The target is a DUF424 family protein from the DPANN group.

Target sequence: MVAVADKELIGKKFKFRNTDFFVNPRFYKGRSASEKEIIVLLKSAVSMNLVGAKSVACGKSSGAISDENILMISKKVPHAQAIVMQI

Starting antibody Fv, with VH and VL each numbered sequentially: VH: EVKLEESGGGLVQPGGSMKLSCAASGFPFRLYPMDWVRQSPEKGLEWVAEIESASLKYAIHYAESVKGRFTVSRDDSKSSVYLQMNSLRAEDTGIYYCSGSYGEYWGQGTLVTVSA VL: QVVLTQSPGIMSASPGEKVTITCSASSSVNSIYWFQQKPGTSPKLWIYSTDELDSGVPARFRGSGSGTSYSLTISRMEAEDAATYYCQQNSYYPYTFGGGTKLEIK

Here is the predicted structure of the unmutated complex.
């Protein structure tokens, strides 16, 4: 599992319909990384969990994320998940 | 610049049918649910229907007052959402808005009048 | 369904007065959205997720509440704030709106 969040979102909570979405610092990596580094990491990942416009864009660039994987948890914040099985 | 434009409203007799269209531009339409909301002096604002994005498998929900009579659909390739209204009643009279991005964007509305 | 009751239905306020509009839910909801509407125009998102001001909304507006009790407050009324305000819940289908509060300037 590779978990990536946009830096400014870590620790925030989004009220989404009848639930809350918490960008949990314990779940998402604390290390800063460039977009290029993240794309490389995601290309070899078996599964991923991405929060925020930049993180989700990296997932799209890696080839693992399409619009069907993207749920808008607020009017501006995407959340994407994927399981990738390479044969 | 975000634009939502409703069309297809007009005068119709009770029991009749009408199809509304909403064309969207200027935002990533395919990522968001789309809603129809109507407004009348008698009932104020009334949510009518929602169609989800592909991520939620285009799931559809209706207000109880329109269930079985109205059908919502979307075409992501045309950035458009539609409302097919059948078995129209006088209480369906109002201005019909399409709404996107969790209420952030609204069209100008199209008037539907159901009258003998 | 969740019934939203707004109070008052109509009110007037002088420039500079504090204004409070309430939205009461028949059962608990996760958050409330507020819309502003002026005559001849579409509703505009004003406050989302209970207390978040939409872009361009003046800082004199505040949203608050939880559970079944929510409010919109204007710290100092201005003439441009005269409008009808609607609350909405989108926690449970069917989504529902309050009946509106018409706010007039004295």
């Amino acid at each position: 599992m590779v978990a990536v969040a946009d830096k400014e979102l870590i620790g925030k909570k989004f009220k989404f319909r009848n639930t809350d979405f918490f960008v949990n610092p314990r779940f998402y990596k604390g290390r800063s990384a460039s977009e290029k580094e993240i794309i490389v990491l995601l290309k070899s990942a078996v599964s991923m969990n991405l929060v925020g416009a930049k993180s989700v864009a990296c997932g799209k660039s890696s080839g693992a994320i399409s619009d069907e994987n993207i749920l808008m948890i607020s009017k501006k914040v995407p959340h994407a998940q994927a399981i990738v099985m390479q044969i | 610049e975000v634009k939502l434009e409703e069309s297809g409203g007009g005068l119709v007799q009770p029991g009749g049918s009408m199809k509304l269209s909403c064309a969207a531009s200027g935002f990533p339409f395919r990522l968001y649910p789309m809603d129809w909301v109507r407004q009348s002096p008698e009932k104020g604002l009334e949510w009518v229907a929602e169609i989800e994005s592909a991520s939620l498998k285009y799931a559809i929900h209706y207000a109880e007052s329109v269930k079985g009579r109205f059908t919502v659909s979307r075409d992501d390739s045309k950035s458009s959402v539609y409302l097919q209204m059948n078995s129209l009643r006088a209480e369906d009279t109002g201005i019909y808005y399409c709404s996107g991005s969790y209420g952030e964007y609204w069209g100008q509305g199209t008037l539907v009048t159901v009258s003998a | 369904q969740v019934v939203l009751t707004q109070s008052p239905g109509i009110m007037s306020a002088s420039p500079g007065e504090k204004v409070t509009i309430t939205c009461s839910a028949s059962s608990s909801v996760n958050s409330i959205y507020w819309f502003q509407q002026k005559p001849g125009t579409s509703p505009k998102l004003w406050i989302y997720s209970t207390d978040e001001l939409d872009s361009g909304v003046p800082a004199r507006f505040r949203g608050s509440g939880s559970g079944t009790s929510y409010s919109l407050t204007i710290s100092r009324m201005e003439a441009e704030d005269a409008a009808t305000y609607y609350c909405q819940q989108n926690s449970y289908y069917p989504y529902t709106f309050g009946g509106g509060t018409k706010l007039e300037i004295k």

All structures and changes in binding described here are computational predictions, not measurements.

What does VH p.Tyr102His do? This CDR-H3 tyrosine lies against target Phe16, Met72, Ser74 and Lys75, and hydrogen-bonds to the Met72 backbone.

Result: The variant ranks far worse, with no reliable pose. Histidine is probably too short and polar to supply both the packing and the hydrogen bond.

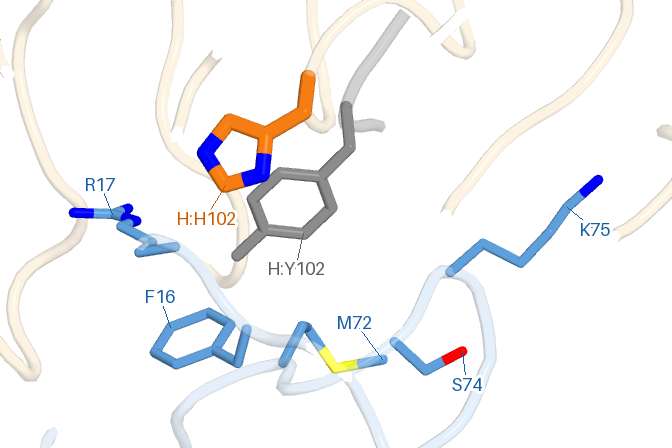
VH p.Tyr102His near target Phe16, Met72, Ser74 and Lys75, with the old side chain gray, the new one orange and the target's residues blue. These views use one predicted model apiece and draw its polar contacts as dashes; a bond that most other predictions lack is treated as absent in the text.

How does VH p.Tyr32Phe fare? In CDR-H1, Tyr32 touches target Met72 and Lys75 and hydrogen-bonds to the Lys75 backbone.

Result: The modelled interaction gets stronger, making this the best design so far. Phenylalanine keeps the packing without the hydrogen bond. The hydroxyl may have cost more to shield from water than its bond repaid.

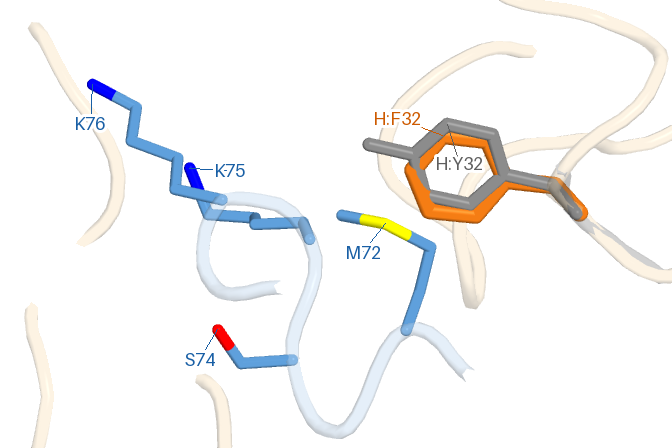
VH p.Tyr32Phe beside target Met72 and Lys75.

What if VH p.Phe32Tyr accompanies VL p.Asn30Gln? Phe32 rests on target Met72 and Lys75. Asn30, in CDR-L1, touches target Asn18 and hydrogen-bonds to Asp20 and the backbones of Arg17 and Thr19.

Result: The predicted effect is strongly negative, and the pose becomes uncertain. This variant is the starting design plus Gln30, which suggests that the longer amide cannot fit asparagine's hydrogen-bond network.

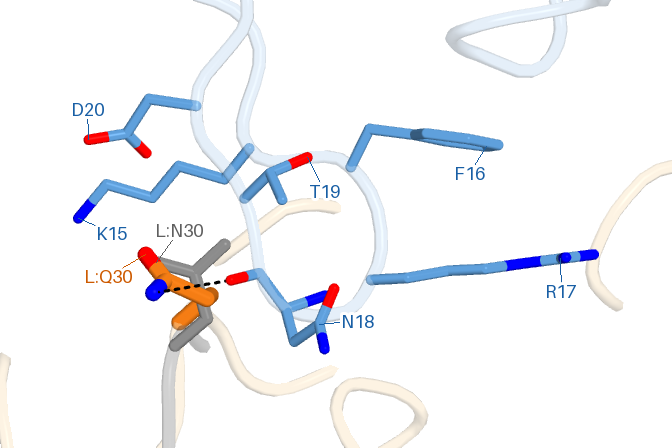
VL p.Asn30Gln near target Arg17, Asn18, Thr19 and Asp20.

What about VH p.Leu31Phe with VH p.Phe32Tyr? Leu31, in CDR-H1, nestles against target Asp67, Ile70 and Met72, while Phe32 meets Met72 and Lys75.

Result: The pair ranks far worse and cannot be placed reliably. The starting design accommodated Tyr32, so the likelier problem is a rigid ring crowding the space that leucine fills.

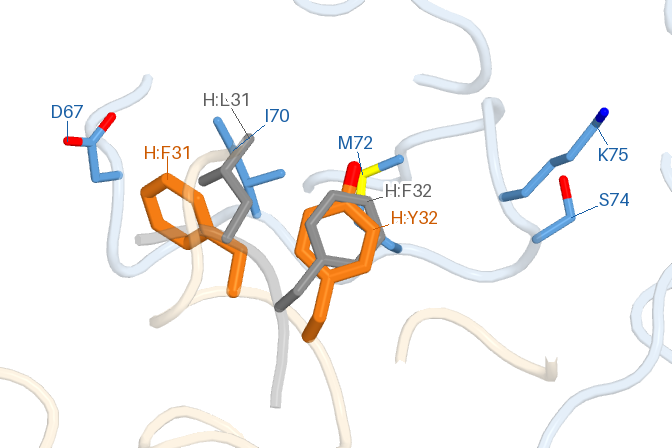
VH p.Leu31Phe and p.Phe32Tyr near target Asp67, Ile70, Met72 and Lys75.

What follows from VH p.Ala54Lys? This CDR-H2 alanine only grazes target Glu68.

Result: The ranking is essentially unchanged, and Ala54 stays. Lysine lies along Glu68, in a helix, but forms no salt bridge, so the opposite charges apparently gain little.

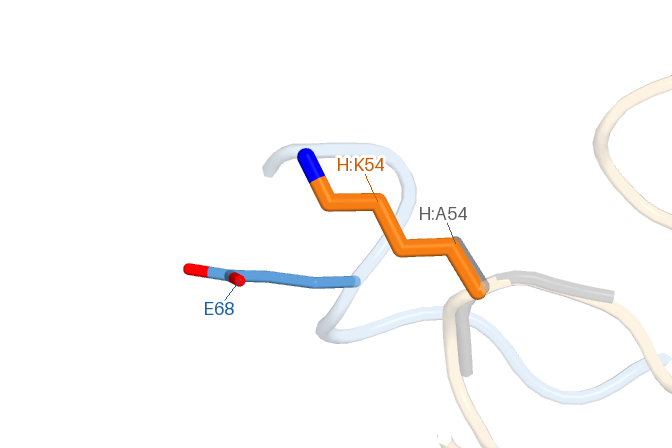
VH p.Ala54Lys beside target Glu68.

How does VH p.Leu31Asn compare? It replaces the leucine touching target Asp67, Ile70 and Met72 with a polar residue of similar size.

Result: The modelled interaction gets much weaker, with no dependable pose. An amide probably suits the nonpolar Ile70 and Met72 poorly. Taken with the phenylalanine variant, this suggests that both shape and hydrophobicity matter.

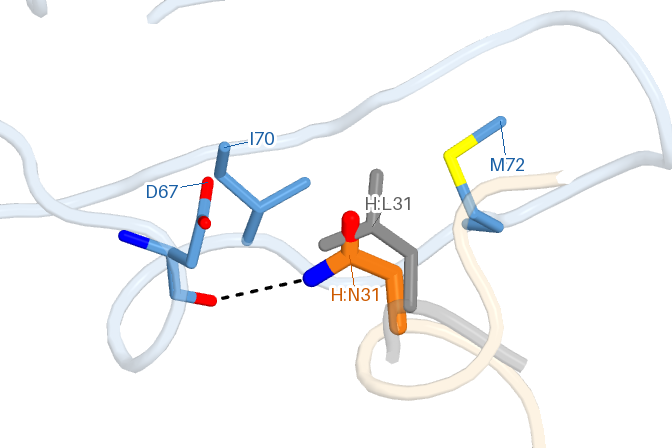
VH p.Leu31Asn near target Asp67, Ile70 and Met72.

What happens with VL p.Asn30Ile? Asn30 engages the target stretch from Arg17 to Asp20, mostly through hydrogen bonds.

Result: This variant ranks far worse, and its placement is uncertain. Isoleucine's side chain cannot hydrogen-bond and would likely leave the target's polar groups without partners.

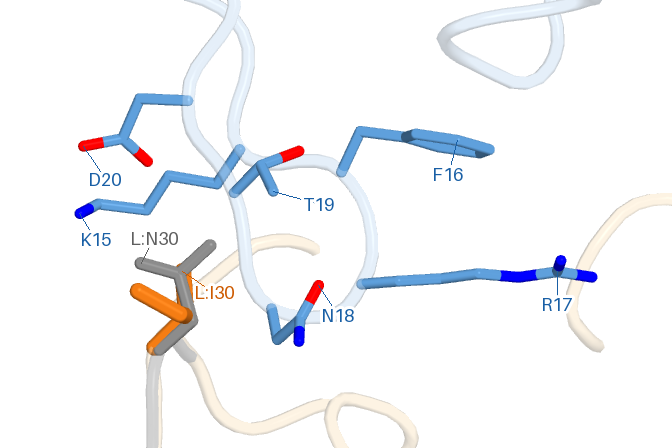
VL p.Asn30Ile, overlaid on the earlier design's pose, near target Arg17, Asn18, Thr19 and Asp20.

What is the effect of VL p.Ser91Leu? In the best design so far, this CDR-L3 serine touches target Asn18 and hydrogen-bonds to the Arg17 backbone.

Result: The predicted effect is strongly negative, and no trustworthy pose emerges. Leucine lacks the hydroxyl and is probably too bulky so close to the target loop.

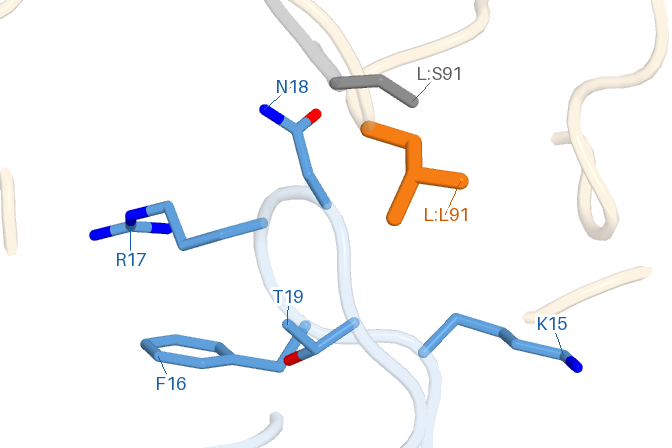
VL p.Ser91Leu near target Arg17 and Asn18.

How do VL p.Asn30Ala and VL p.Asn90Thr fare together? Asn30 bonds to target Arg17, Thr19 and Asp20, whereas Asn90, in CDR-L3, just brushes Arg17.

Result: They rank far worse, without a reliable pose. Losing the Asn30 amide would fit the earlier variants, but neither change is tested alone, so their shares are unknown.

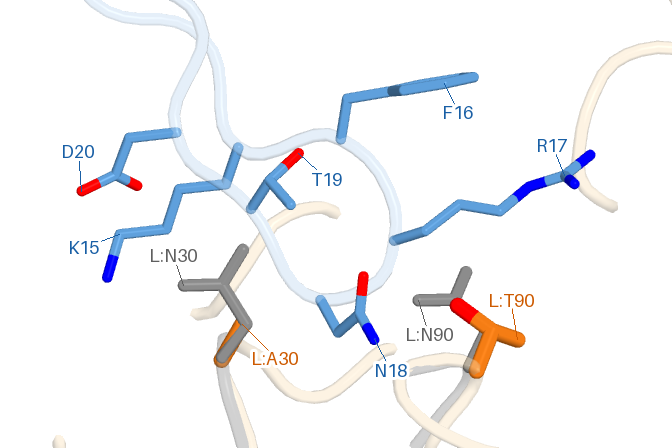
VL p.Asn30Ala and p.Asn90Thr near target Arg17, Asn18, Thr19 and Asp20.

What does VH p.Glu50Asp do? Glu50, in CDR-H2, forms a salt bridge with target Arg17.

Result: The variant ranks better and becomes the best design so far. The shorter Asp50 has no steady target contact, and VL Tyr95 also loses its hydrogen bond to Arg17. The contacts do not explain the gain.

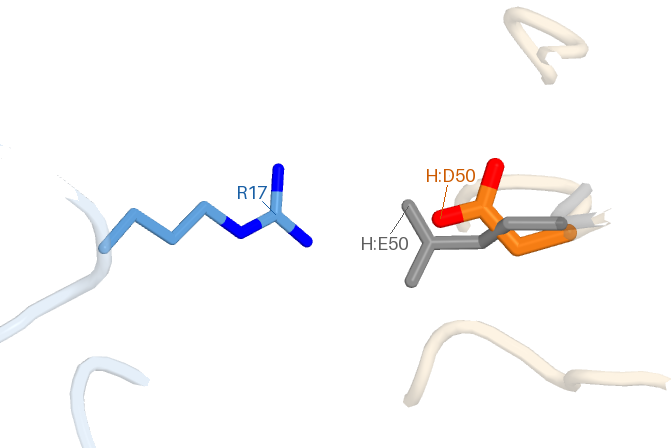
VH p.Glu50Asp near target Arg17.

What comes of VH p.Ser55Ala? This CDR-H2 serine hydrogen-bonds to the backbone of target Ile70.

Result: The predicted effect is about neutral, so Ser55 stays. Alanine gives up the bond and touches target Leu71 instead, perhaps a roughly even trade.

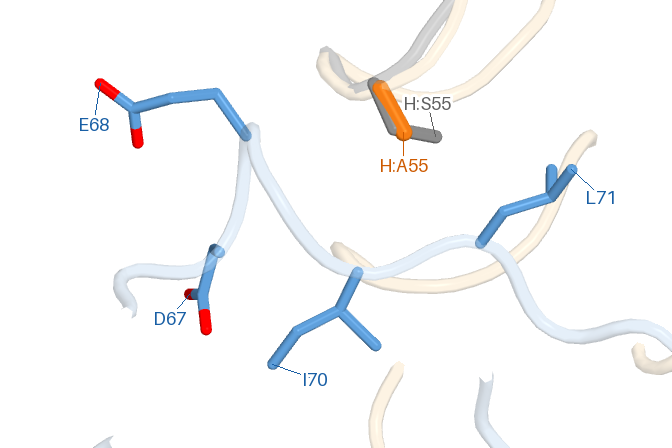
VH p.Ser55Ala near target Ile70 and Leu71.

What if VL p.Ser91Val is combined with VL p.Tyr95Asp? Ser91 touches target Asn18 and bonds to the Arg17 backbone, while Tyr95, also in CDR-L3, now only skims Arg17.

Result: The modelled interaction gets far weaker, and the pose is unresolved. Valine, like leucine, removes the serine hydroxyl, but losing the tyrosine ring could also disturb the antibody's loops. The two effects cannot be separated.

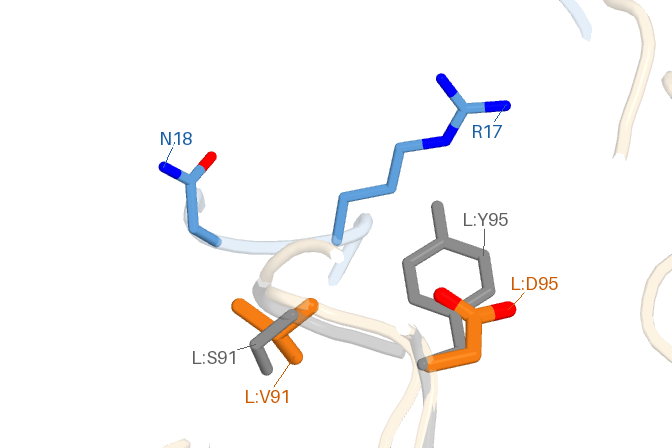
VL p.Ser91Val and p.Tyr95Asp, overlaid on the earlier design's pose, near target Arg17 and Asn18.

How about VH p.Met34Ile with VH p.Ala54Lys? Met34, in CDR-H1, has no steady target contact, and Ala54 now rests against target Glu68.

Result: The pair ranks better, and both changes enter the best design so far. Ile34 makes no steady contact either, Lys54 lies against Glu68, and VH Ser55 now touches Glu68 too. A subtle loop adjustment is possible. Lys54 alone was neutral in an earlier design and Ile34 is never tested alone, so neither can take the credit.

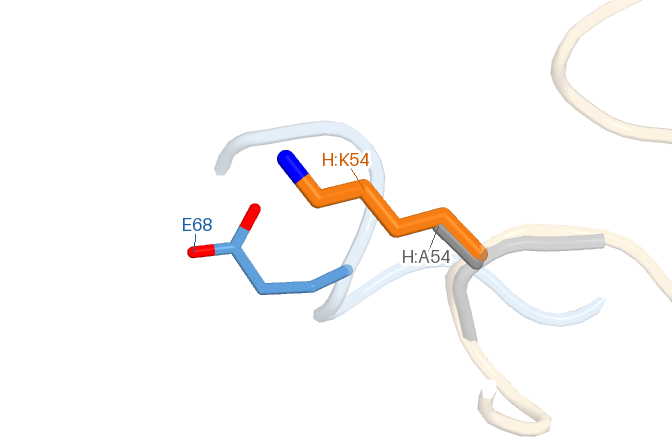
VH p.Ala54Lys next to target Glu68.

Where does VH p.Tyr102Asp lead? Tyr102 now covers target Phe16, Met72 and Ser74 and still bonds to the Met72 backbone.

Result: The predicted effect is strongly negative, with no credible pose. Aspartate puts a short, charged group against a largely nonpolar patch. As with histidine, losing tyrosine's reach and broad ring is the likely cause.

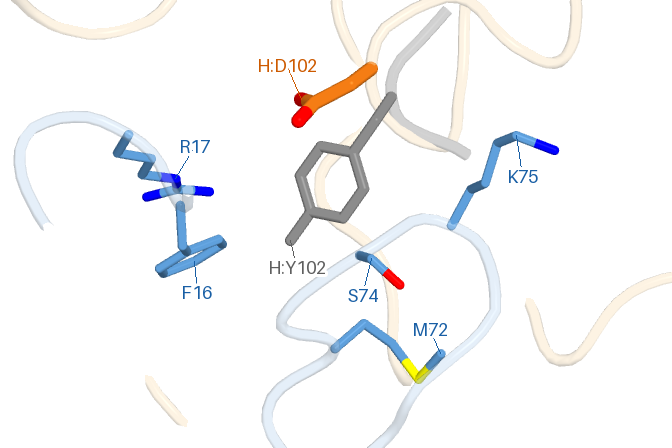
VH p.Tyr102Asp, overlaid on the earlier design's pose, near target Phe16, Met72 and Ser74.

What does VL p.Asn30Asp do? It keeps the shape of the asparagine that touches target Asn18 and bonds to Arg17, Thr19 and Asp20, but adds a negative charge.

Result: It ranks far worse. Asp30 still touches Asn18 and bonds through its own backbone to target Lys15, but the original hydrogen bonds are gone. Its side chain cannot donate hydrogen bonds and probably repels Asp20. Across the variants here, both the amide and its length appear to matter.

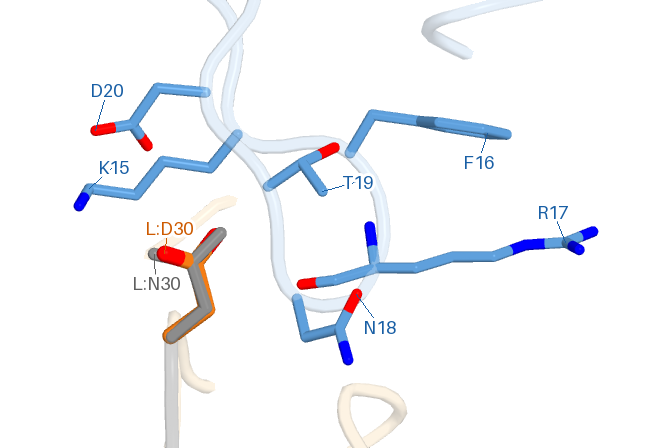
VL p.Asn30Asp near target Lys15, Arg17, Asn18, Thr19 and Asp20.

The best design overall carries VH p.Tyr32Phe, p.Met34Ile, p.Glu50Asp and p.Ala54Lys, with VL unchanged. It ranks far better than the start, and its interface is predicted with confidence.

Final sequences: VH: EVKLEESGGGLVQPGGSMKLSCAASGFPFRLFPIDWVRQSPEKGLEWVADIESKSLKYAIHYAESVKGRFTVSRDDSKSSVYLQMNSLRAEDTGIYYCSGSYGEYWGQGTLVTVSA VL: QVVLTQSPGIMSASPGEKVTITCSASSSVNSIYWFQQKPGTSPKLWIYSTDELDSGVPARFRGSGSGTSYSLTISRMEAEDAATYYCQQNSYYPYTFGGGTKLEIK

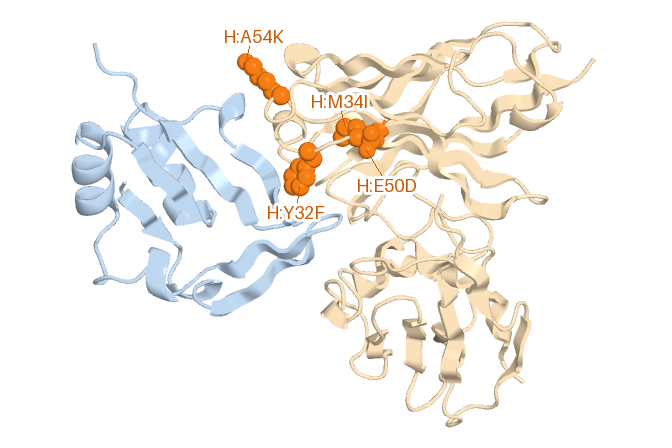
The whole final complex, with the target pale blue, the binder pale orange and side chains that differ from the start as orange spheres.

So what does this target want from a binder? Around target Phe16, Ile70 and Met72, the predictions favor well-fitted nonpolar surfaces: leucine at VH 31, phenylalanine at VH 32, and tyrosine at VH 102, which also bonds to the target backbone. Along target Arg17 to Asp20, they favor compact hydrogen-bonding side chains, namely asparagine at VL 30 and serine at VL 91.

Salt bridges, untested by these changes, complete the modelled interface: VH Arg30 with target Asp67, VH Glu52 with target Arg17, and VH Glu104 and VL Asp54 with target Lys75. The predictions prefer aspartate to glutamate at VH 50, favor VH Ile34 and Lys54 as a pair, and accept serine or alanine at VH 55. They argue against a polar or aromatic residue at VH 31, a smaller polar one at VH 102, a bulky nonpolar one at VL 91, and lengthening, charging or removing the amide at VL 30.